Mutations of a nanobody directed at a bacterial AbiEi antitoxin domain

A lone proline, set in a loop, is the most distinctive residue of the site examined here, a surface that also carries several arginines and lysines. The target is a bacterial AbiEi antitoxin C-terminal domain-containing protein, and the binder is a nanobody (VHH) of 123 residues.

Target sequence: MNNKEKIRISNIEKTIIDCLTYPRYCGGITEIAKGIWIVKDKLDYKTLLNYVNRQNKNVVAKRLGYLLELLNIGDSNIILGLKKYVRDRYDLFDPTLSVKRIDRNSWRLIDNVGQKQIKNIIRF

Starting nanobody sequence: QVQLQESGGGLVQAGGSLRLSCTASGRTSSIKMMGWFRQAPGKDREFVAAIAWDGYLKDNAGSVKGRFTISRDNAKNTVYLQMNSLKPEDTAVYYCAAGLTYDYGDEDYYDYWGQGTQVTVSS

Predicted structure:
């Protein structure tokens, strides 16, 4: 029996983090946000934060934190953990979109998507 | 596939100027971002400047701000790096890079790389 096959159970947290690392492979930030919203009740926020720490990229932590706040999900522990990655440098929220929109926020992201686009995902 | 060819490197005295060129060929319609990086001997490759293909964004590393200017000519699929007030610490191999996204400040964001052109600034 192959131990890797037993470990390869569904891992939505890793998929989310991989998509936030390379948004172009997942259709951009809006599609990633839709994916997060669909699975929101199954997310393990400690596992999410652990994968962010393994990736160790500031931009991934910032994208996740801003998305969690816009979608109004997550808890104070993951938000505090993600805020530790915020430095002086600004990064793009969605690297698949041109920087025609320049809305800066406390996560040190340039929001080139727009908050309404993400908040409209919330149907209830 | 995208190929990148740098040109314009050479030896120059401190305080002088050089202009680097980078021409893209192949499947260039997918390019979103063009950038310049440099690597001095014994150091990691570092960001120098980038310009979005659509013209809405350009940026420079702080160490070259005010001295280097990036520009583009989309009709020729070419980007330029005008380097003024050169210093010995600007001595490096300069690499052109092309990205398929608008991320720009890290070498990991770029999908295609040129072979590099040497710039040497004598004191």
């Amino acid at each position: 029996m192959n131990n890797k096959e037993k470990i390869r159970i569904s891992n939505i947290e890793k998929t989310i983090i991989d998509c936030l690392t390379y948004p172009r492979y997942c259709g951009g930030i809006t599609e990633i946000a839709k994916g997060i919203w669909i699975v929101k009740d199954k997310l393990d926020y400690k596992t999410l934060l652990n994968y962010v720490n393994r990736q160790n990229k500031n931009v991934v932590a910032k994208r996740l934190g801003y998305l969690l706040e816009l979608l109004n999900i997550g808890d104070s522990n993951i938000i505090l953990g993600l805020k530790k990655y915020v430095r002086d440098r600004y990064d793009l929220f969605d690297p698949t979109l041109s920087v025609k929109r320049i809305d800066r926020n406390s996560w040190r992201l340039i929001d080139n998507v727009g908050q309404k686009q993400i908040k409209n995902i919330i149907r209830f | 596939q995208v190929q990148l060819q740098e040109s314009g490197g050479g030896l120059v005295q401190a305080g002088g100027s050089l202009r680097l060129s980078c021409t893209a060929s192949g499947r260039t319609s997918s390019i979103k971002m063009m950038g310049w990086f440099r690597q001095a001997p014994g150091k990691d490759r570092e960001f120098v400047a980038a310009i979005a293909w659509d013209g809405y964004l350009k940026d420079n590393a702080g160490s070259v701000k005010g001295r280097f200017t990036i520009s583009r000519d989309n009709a020729k699929n070419t980007v330029y790096l005008q380097m003024n007030s050169l210093k010995p610490e600007d001595t490096a191999v300069y690499y052109c890079a092309a990205g398929l996204t608008y991320d720009y400040g890290d070498e990991d964001y770029y999908d295609y790389w040129g072979q590099g052109t040497q710039v040497t600034v004598s004191s």

Every structure and outcome described here is a computed prediction, and binding has not been measured. Residues are numbered sequentially along each chain, without an antibody numbering scheme. Each round mutates the parent sequence, meaning the best design so far, in the nanobody's binding loops (CDRs). The starting nanobody has no reliably predicted position on the target.

1. Tyr56 to Lys, in CDR2, comes out behind in the prediction. The mutation exchanges an aromatic ring for a flexible, positively charged chain. Such a charge may be unwelcome near a basic surface, but neither version is placed reliably enough for contacts to explain the result. Tyr56 stays.

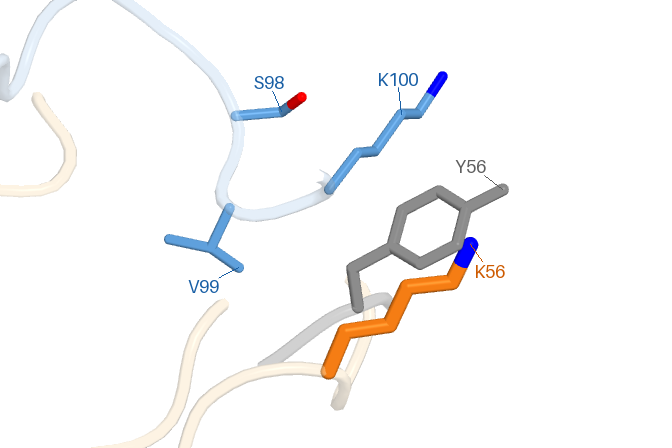
Tyr56 to Lys, with the old side chain in gray, the new one in orange, and target residues Ser98, Val99 and Lys100 in blue. Here and below, any dashes link polar atoms that lie close in one sampled model; the discussion ignores those that don't recur across predictions.

2. Tyr56 to Lys, now combined with Gly105 to Ser in CDR3, is predicted to diminish binding. Serine adds a small polar side chain and removes some of glycine's backbone freedom. The nanobody's placement remains uncertain, so the result shows only that serine does not make up for the lysine. Neither mutation is kept.

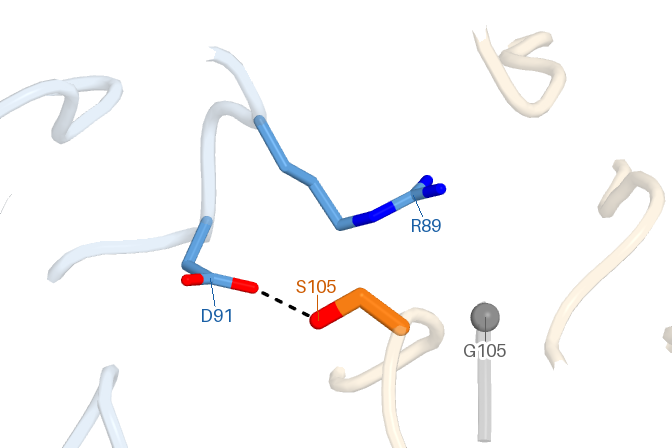
Gly105 to Ser, shown with target Arg89 and Asp91.

3. With Thr101 to Trp and Tyr102 to Val, both in CDR3, the design falls behind in the prediction. The pair in effect shifts aromatic bulk one position along the loop and leaves a short, branched side chain where the tyrosine was. There is no dependable complex from which to read a cause, and the starting nanobody remains the parent sequence.

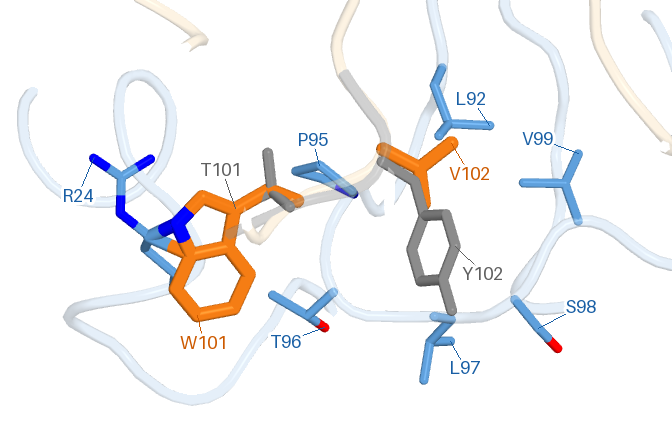
Thr101 to Trp and Tyr102 to Val, with target Arg24, Leu92 and the stretch from Pro95 to Val99.

4. Asp103 to Tyr and Tyr109 to Ser together are predicted to diminish binding. CDR3 gives up a negative charge at one position and an aromatic ring at the other. Either loss could matter, but with the binding geometry still unresolved, neither can be singled out. Both mutations are dropped.

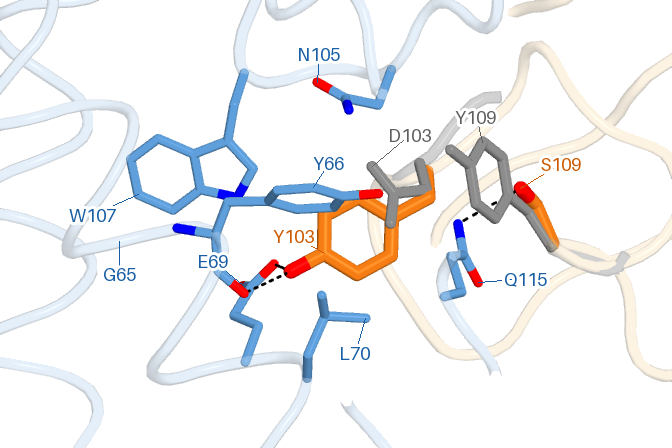
Asp103 to Tyr and Tyr109 to Ser, with the old binder laid onto the new pose and target residues including Tyr66, Glu69, Leu70 and Trp107.

5. Gly105 to Trp, in CDR3, is predicted to boost binding. The nanobody now takes up a defined position, in which Trp105 rests against target Arg89 and Asp91 and forms a hydrogen bond to Asp91. An indole offers both a broad face, suited to lying along an arginine, and an NH that can donate to a carboxylate. Glycine has neither and serine lacks the broad face, so the ring plausibly supplies a missing anchor. This variant becomes the parent sequence.

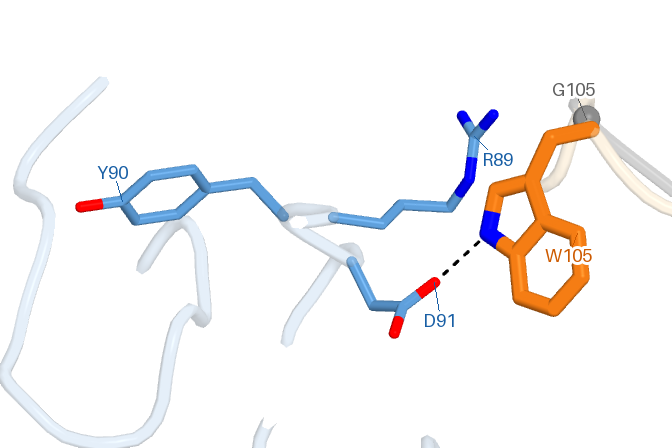
Gly105 to Trp, beside target Arg89, Tyr90 and Asp91.

6. With Gly99 to Asn and Glu107 to Pro, both in CDR3, the modelled interface improves greatly. Neither original residue has a persistent contact with the target; afterwards, Asn99 only grazes target Arg24 and Pro107 still has none. The gains appear elsewhere in the loop: binder Asp106 forms a salt bridge with target Lys57, while binder Tyr109 hydrogen-bonds to the backbone of target Thr21 and lies against target Tyr22. Removing a glycine and adding a proline both restrict a backbone, so the pair probably shapes CDR3 in a way that presents these neighbours better. Their separate shares are unknown, and both are carried forward.

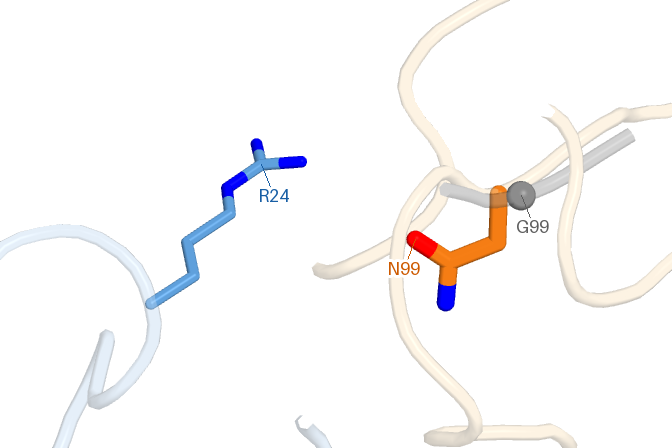
Gly99 to Asn, shown with target Arg24.

7. Asp108 to His and Asp111 to Tyr, in CDR3, come out far behind in the prediction. In the parent sequence, Asp108 forms a salt bridge with target Lys57, and Asp111 forms another with target Arg24. Neither replacement is negatively charged, and the variant loses its well-defined placement. The likely cause is the loss of charge pairing, although the two bridges cannot be weighed separately. Both aspartates are retained.

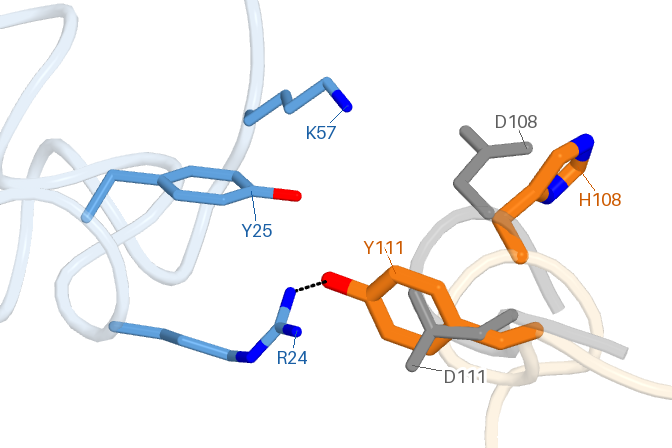
Asp108 to His and Asp111 to Tyr, with target Arg24, Tyr25 and Lys57.

8. Asp103 to Asn, in CDR3, makes the modelled interface deteriorate. The aspartate forms a salt bridge with target Arg63 and sits against target Pro95, whereas asparagine keeps only the proline contact. Elsewhere, binder Tyr104 gains a hydrogen bond to the backbone of target Tyr90, and binder Tyr109 loses contact with target Val59. Because the amide is nearly the same shape as the carboxylate, the comparison points to charge as the useful property here. The parent sequence is unchanged.

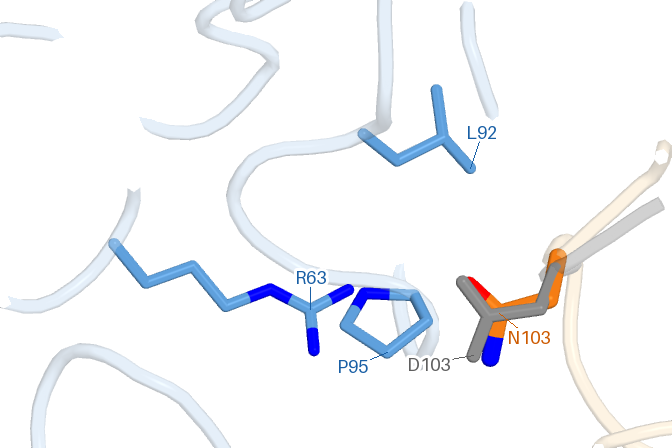
Asp103 to Asn, among target Arg63, Leu92 and Pro95.

9. Leu100 to Ile and Tyr109 to Trp, in CDR3, are predicted to diminish binding sharply. Isoleucine makes fuller contact with target Arg24 than the leucine, which only brushes it. Tyr109, however, nestles against target Thr21, Tyr22 and Val59 and hydrogen-bonds to the Thr21 backbone, while tryptophan merely skims target Val59 and Asp91. The salt bridge from binder Asp106 to target Lys57 also disappears. The contacts suggest that the larger ring, which has no hydroxyl, fits poorly, though the isoleucine may share responsibility. The pair is discarded.

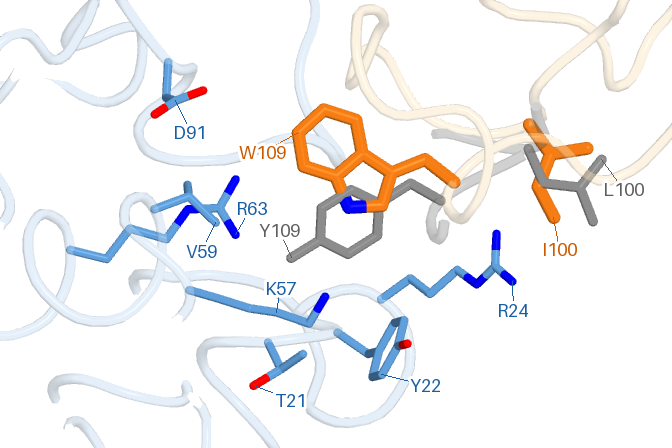
Leu100 to Ile and Tyr109 to Trp, with target residues including Thr21, Tyr22, Arg24, Lys57 and Val59.

10. Asp54 to Gln in CDR2, together with Tyr109 to Asn in CDR3, puts the design far behind in the prediction. In the parent sequence, Asp54 hydrogen-bonds to target Ser98, and Tyr109 occupies the patch formed by target Thr21, Tyr22 and Val59. The variant can no longer be placed with confidence. Asparagine is probably too short to stand in for the tyrosine, and glutamine changes both length and charge at position 54, so either could contribute. Neither is adopted.

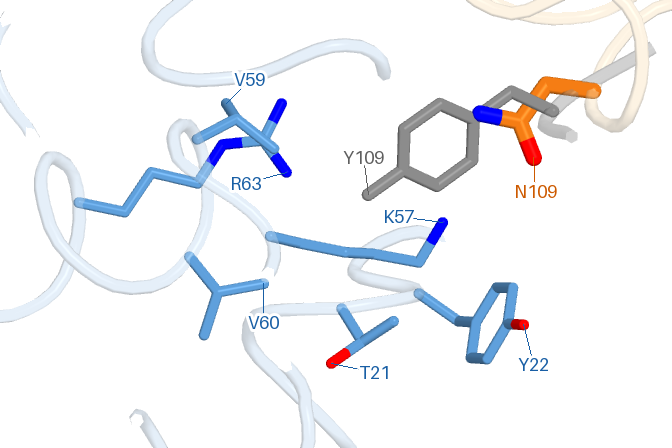
Tyr109 to Asn, with target residues including Thr21, Tyr22, Lys57 and Val59.

11. With Thr101 to Asn, in CDR3, the modelled interface deteriorates. Threonine lies against target Arg24 and Pro95; asparagine keeps both contacts and adds target Thr96, so the contacts alone do not explain the result. Threonine's branched shape and methyl group may suit this space better than a polar amide does. Touching more of the target is not necessarily an advantage, and Thr101 stays.

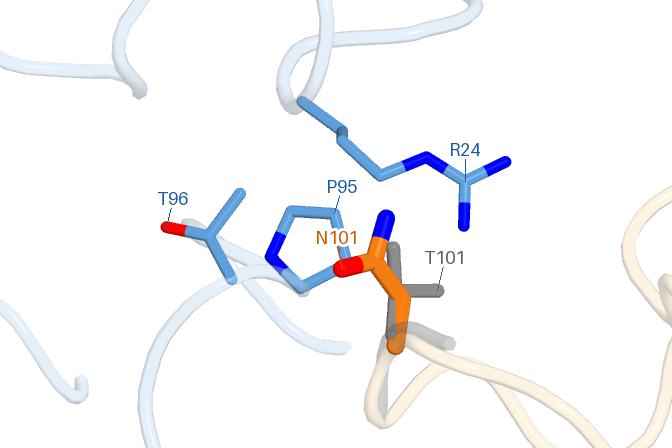
Thr101 to Asn, beside target Arg24, Pro95 and Thr96.

12. Asn99 to Arg and Asp111 to Glu, in CDR3, are predicted to diminish binding greatly. Both original residues lie by target Arg24, Asn99 in glancing contact and Asp111 in a salt bridge, and the variant has no reliable binding geometry. An arginine at position 99 could repel the target's arginine, while glutamate keeps the negative charge but may carry it too far out. The round does not distinguish these explanations, and the parent sequence stands.

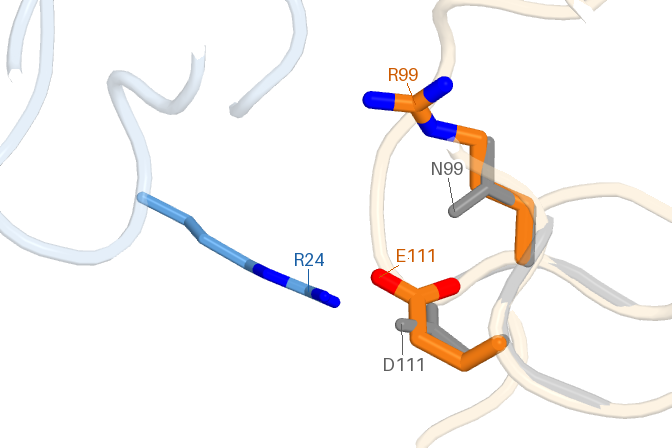
Asn99 to Arg and Asp111 to Glu near target Arg24, with the variant laid onto the earlier design's pose.

13. Tyr56 to Leu in CDR2 and Asp103 to Val in CDR3 come out far behind in the prediction. Tyr56 had rested on target Lys100, and Asp103 had engaged target Arg63 and Pro95; with aliphatic residues at both positions, the nanobody's placement becomes uncertain. Valine cannot form a salt bridge, which fits the reading of round 8. Losing the aromatic face beside the target lysine may add to the cost. Both mutations are set aside.

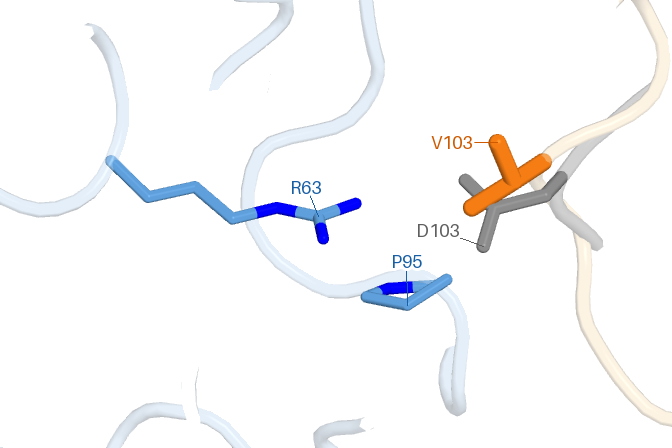
Asp103 to Val near target Arg63 and Pro95, with the variant laid onto the earlier design's pose.

14. With Asp54 to Leu in CDR2 and Leu100 to Asp in CDR3, the modelled interface deteriorates severely. The parent sequence has a hydrogen bond from Asp54 to target Ser98 and a light touch from Leu100 on target Arg24, whereas the variant yields no trustworthy complex. A leucine side chain cannot make that hydrogen bond. An aspartate near the target arginine might seem attractive, but if it offers any benefit, it is not enough in this combination. Neither mutation is kept.

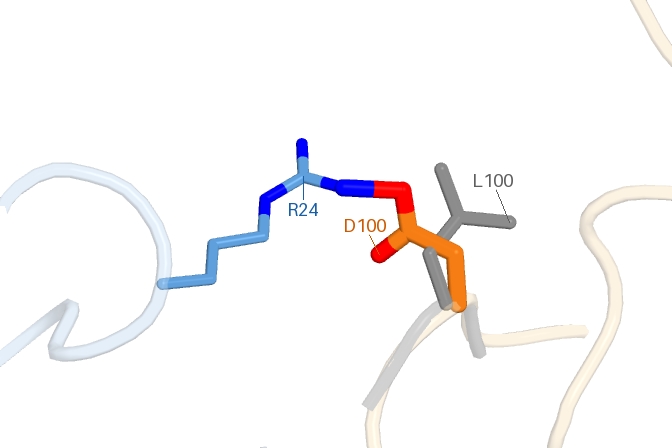
Leu100 to Asp, shown with target Arg24.

15. Asp103 to Thr, in CDR3, is predicted to diminish binding. The salt bridge to target Arg63 is lost, and threonine makes only marginal contact with target Leu92 and Pro95. Binder Asp59 gains a salt bridge with target Arg89, and binder Tyr104 a hydrogen bond to the backbone of target Tyr90, but these apparently do not compensate. As with asparagine, a neutral polar residue seems a poor substitute for the carboxylate, and Asp103 remains.

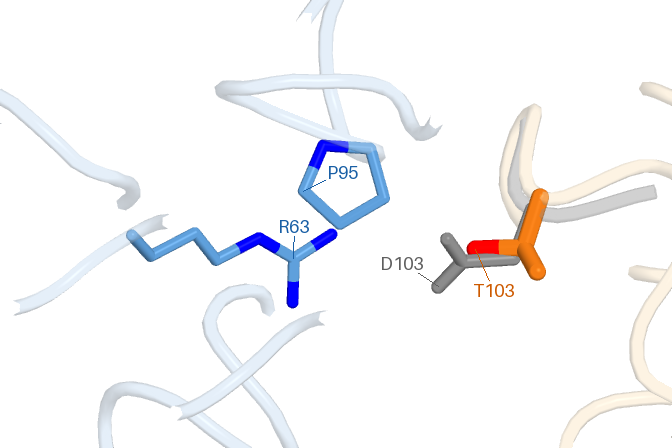
Asp103 to Thr, beside target Arg63 and Pro95.

16. Leu57 to His in CDR2 and Tyr104 to Trp in CDR3 come out ahead in the prediction. Histidine sits against target Val99, as the leucine did. Tyr104 had scarcely reached target Tyr90, whereas tryptophan settles against target Tyr90, Asp91, Leu92 and Ile110. Better filling of this largely hydrophobic patch is the likelier source of the gain, although neither mutation is tested alone. Both enter the parent sequence.

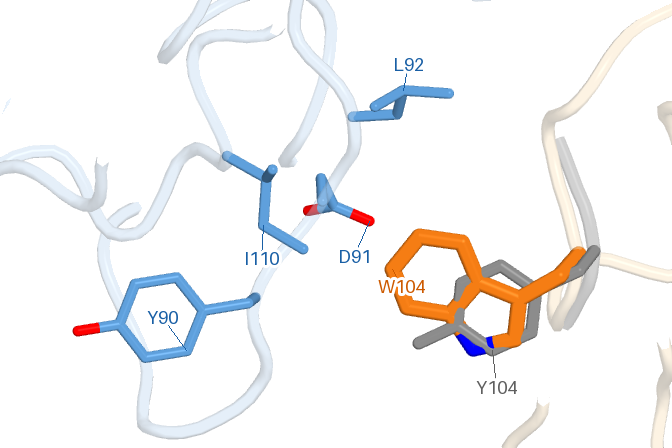
Tyr104 to Trp, among target Tyr90, Asp91, Leu92 and Ile110.

17. Asp54 to Asn, in CDR2, comes out behind in the prediction. Both residues hydrogen-bond to target Ser98, so no lost contact accounts for the difference. A carboxylate may be the stronger acceptor, or its charge may suit the basic surroundings; either idea is consistent with the paired mutations to glutamine and leucine. Asp54 is retained.

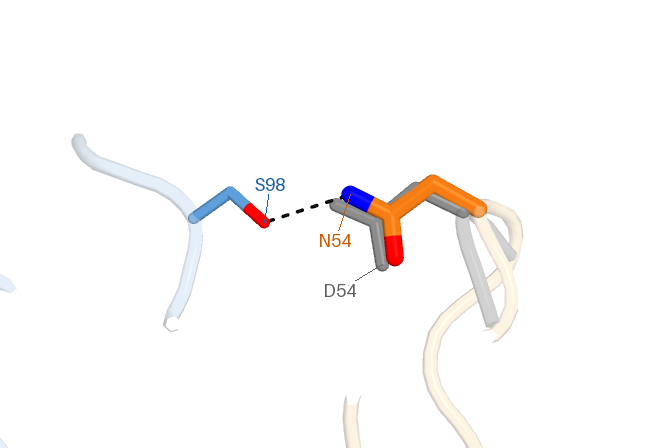
Asp54 to Asn, shown with target Ser98.

The best design overall is the one from round 16, which carries Leu57 to His, Gly99 to Asn, Tyr104 to Trp, Gly105 to Trp and Glu107 to Pro. It comes out far ahead of the starting nanobody in the prediction, and its interface is modelled with confidence.

Final nanobody sequence: QVQLQESGGGLVQAGGSLRLSCTASGRTSSIKMMGWFRQAPGKDREFVAAIAWDGYHKDNAGSVKGRFTISRDNAKNTVYLQMNSLKPEDTAVYYCAANLTYDWWDPDYYDYWGQGTQVTVSS

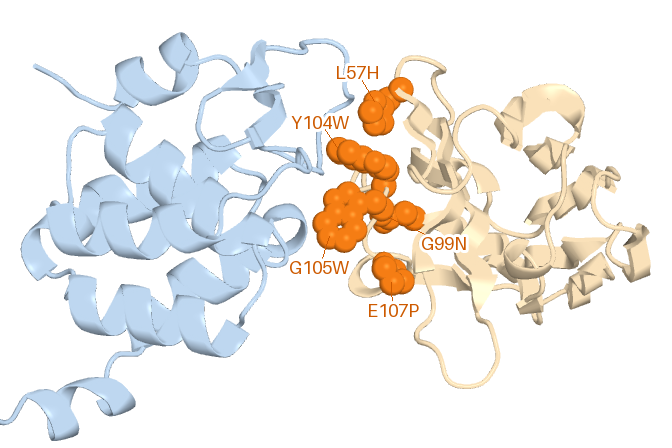
The whole final complex, with the target in pale blue, the binder in pale orange, and the side chains that differ from the start as orange spheres.

Against this target, the predictions favor a CDR3 that combines aromatic anchors with aspartates. Tryptophan at binder position 105 covers target Arg89 and Asp91, and tryptophan at 104 fills the patch by target Tyr90, Leu92 and Ile110. Tyrosine at 109 provides a ring for target Tyr22 and a hydrogen bond to the backbone of target Thr21. Binder Thr101, Tyr102 and Asp103 gather around target Pro95, with Tyr102 bonding to it backbone to backbone. The aspartates match the target's positive charges: position 103 pairs with Arg63, positions 106 and 108 with Lys57, and position 111 with Arg24. Binder Asn99 and Pro107 are favored as a pair, probably for the shape they give the loop. In CDR2, Asp54, Tyr56 and His57 meet target Ser98, Lys100 and Val99, respectively.

The predictions disfavor neutralizing binder Asp54 or Asp103, even with an amide of the same shape, and they disfavor asparagine at 101 and lysine at 56. Replacing Tyr109, Asp108 or Asp111 also looks costly, although that evidence comes only from paired mutations.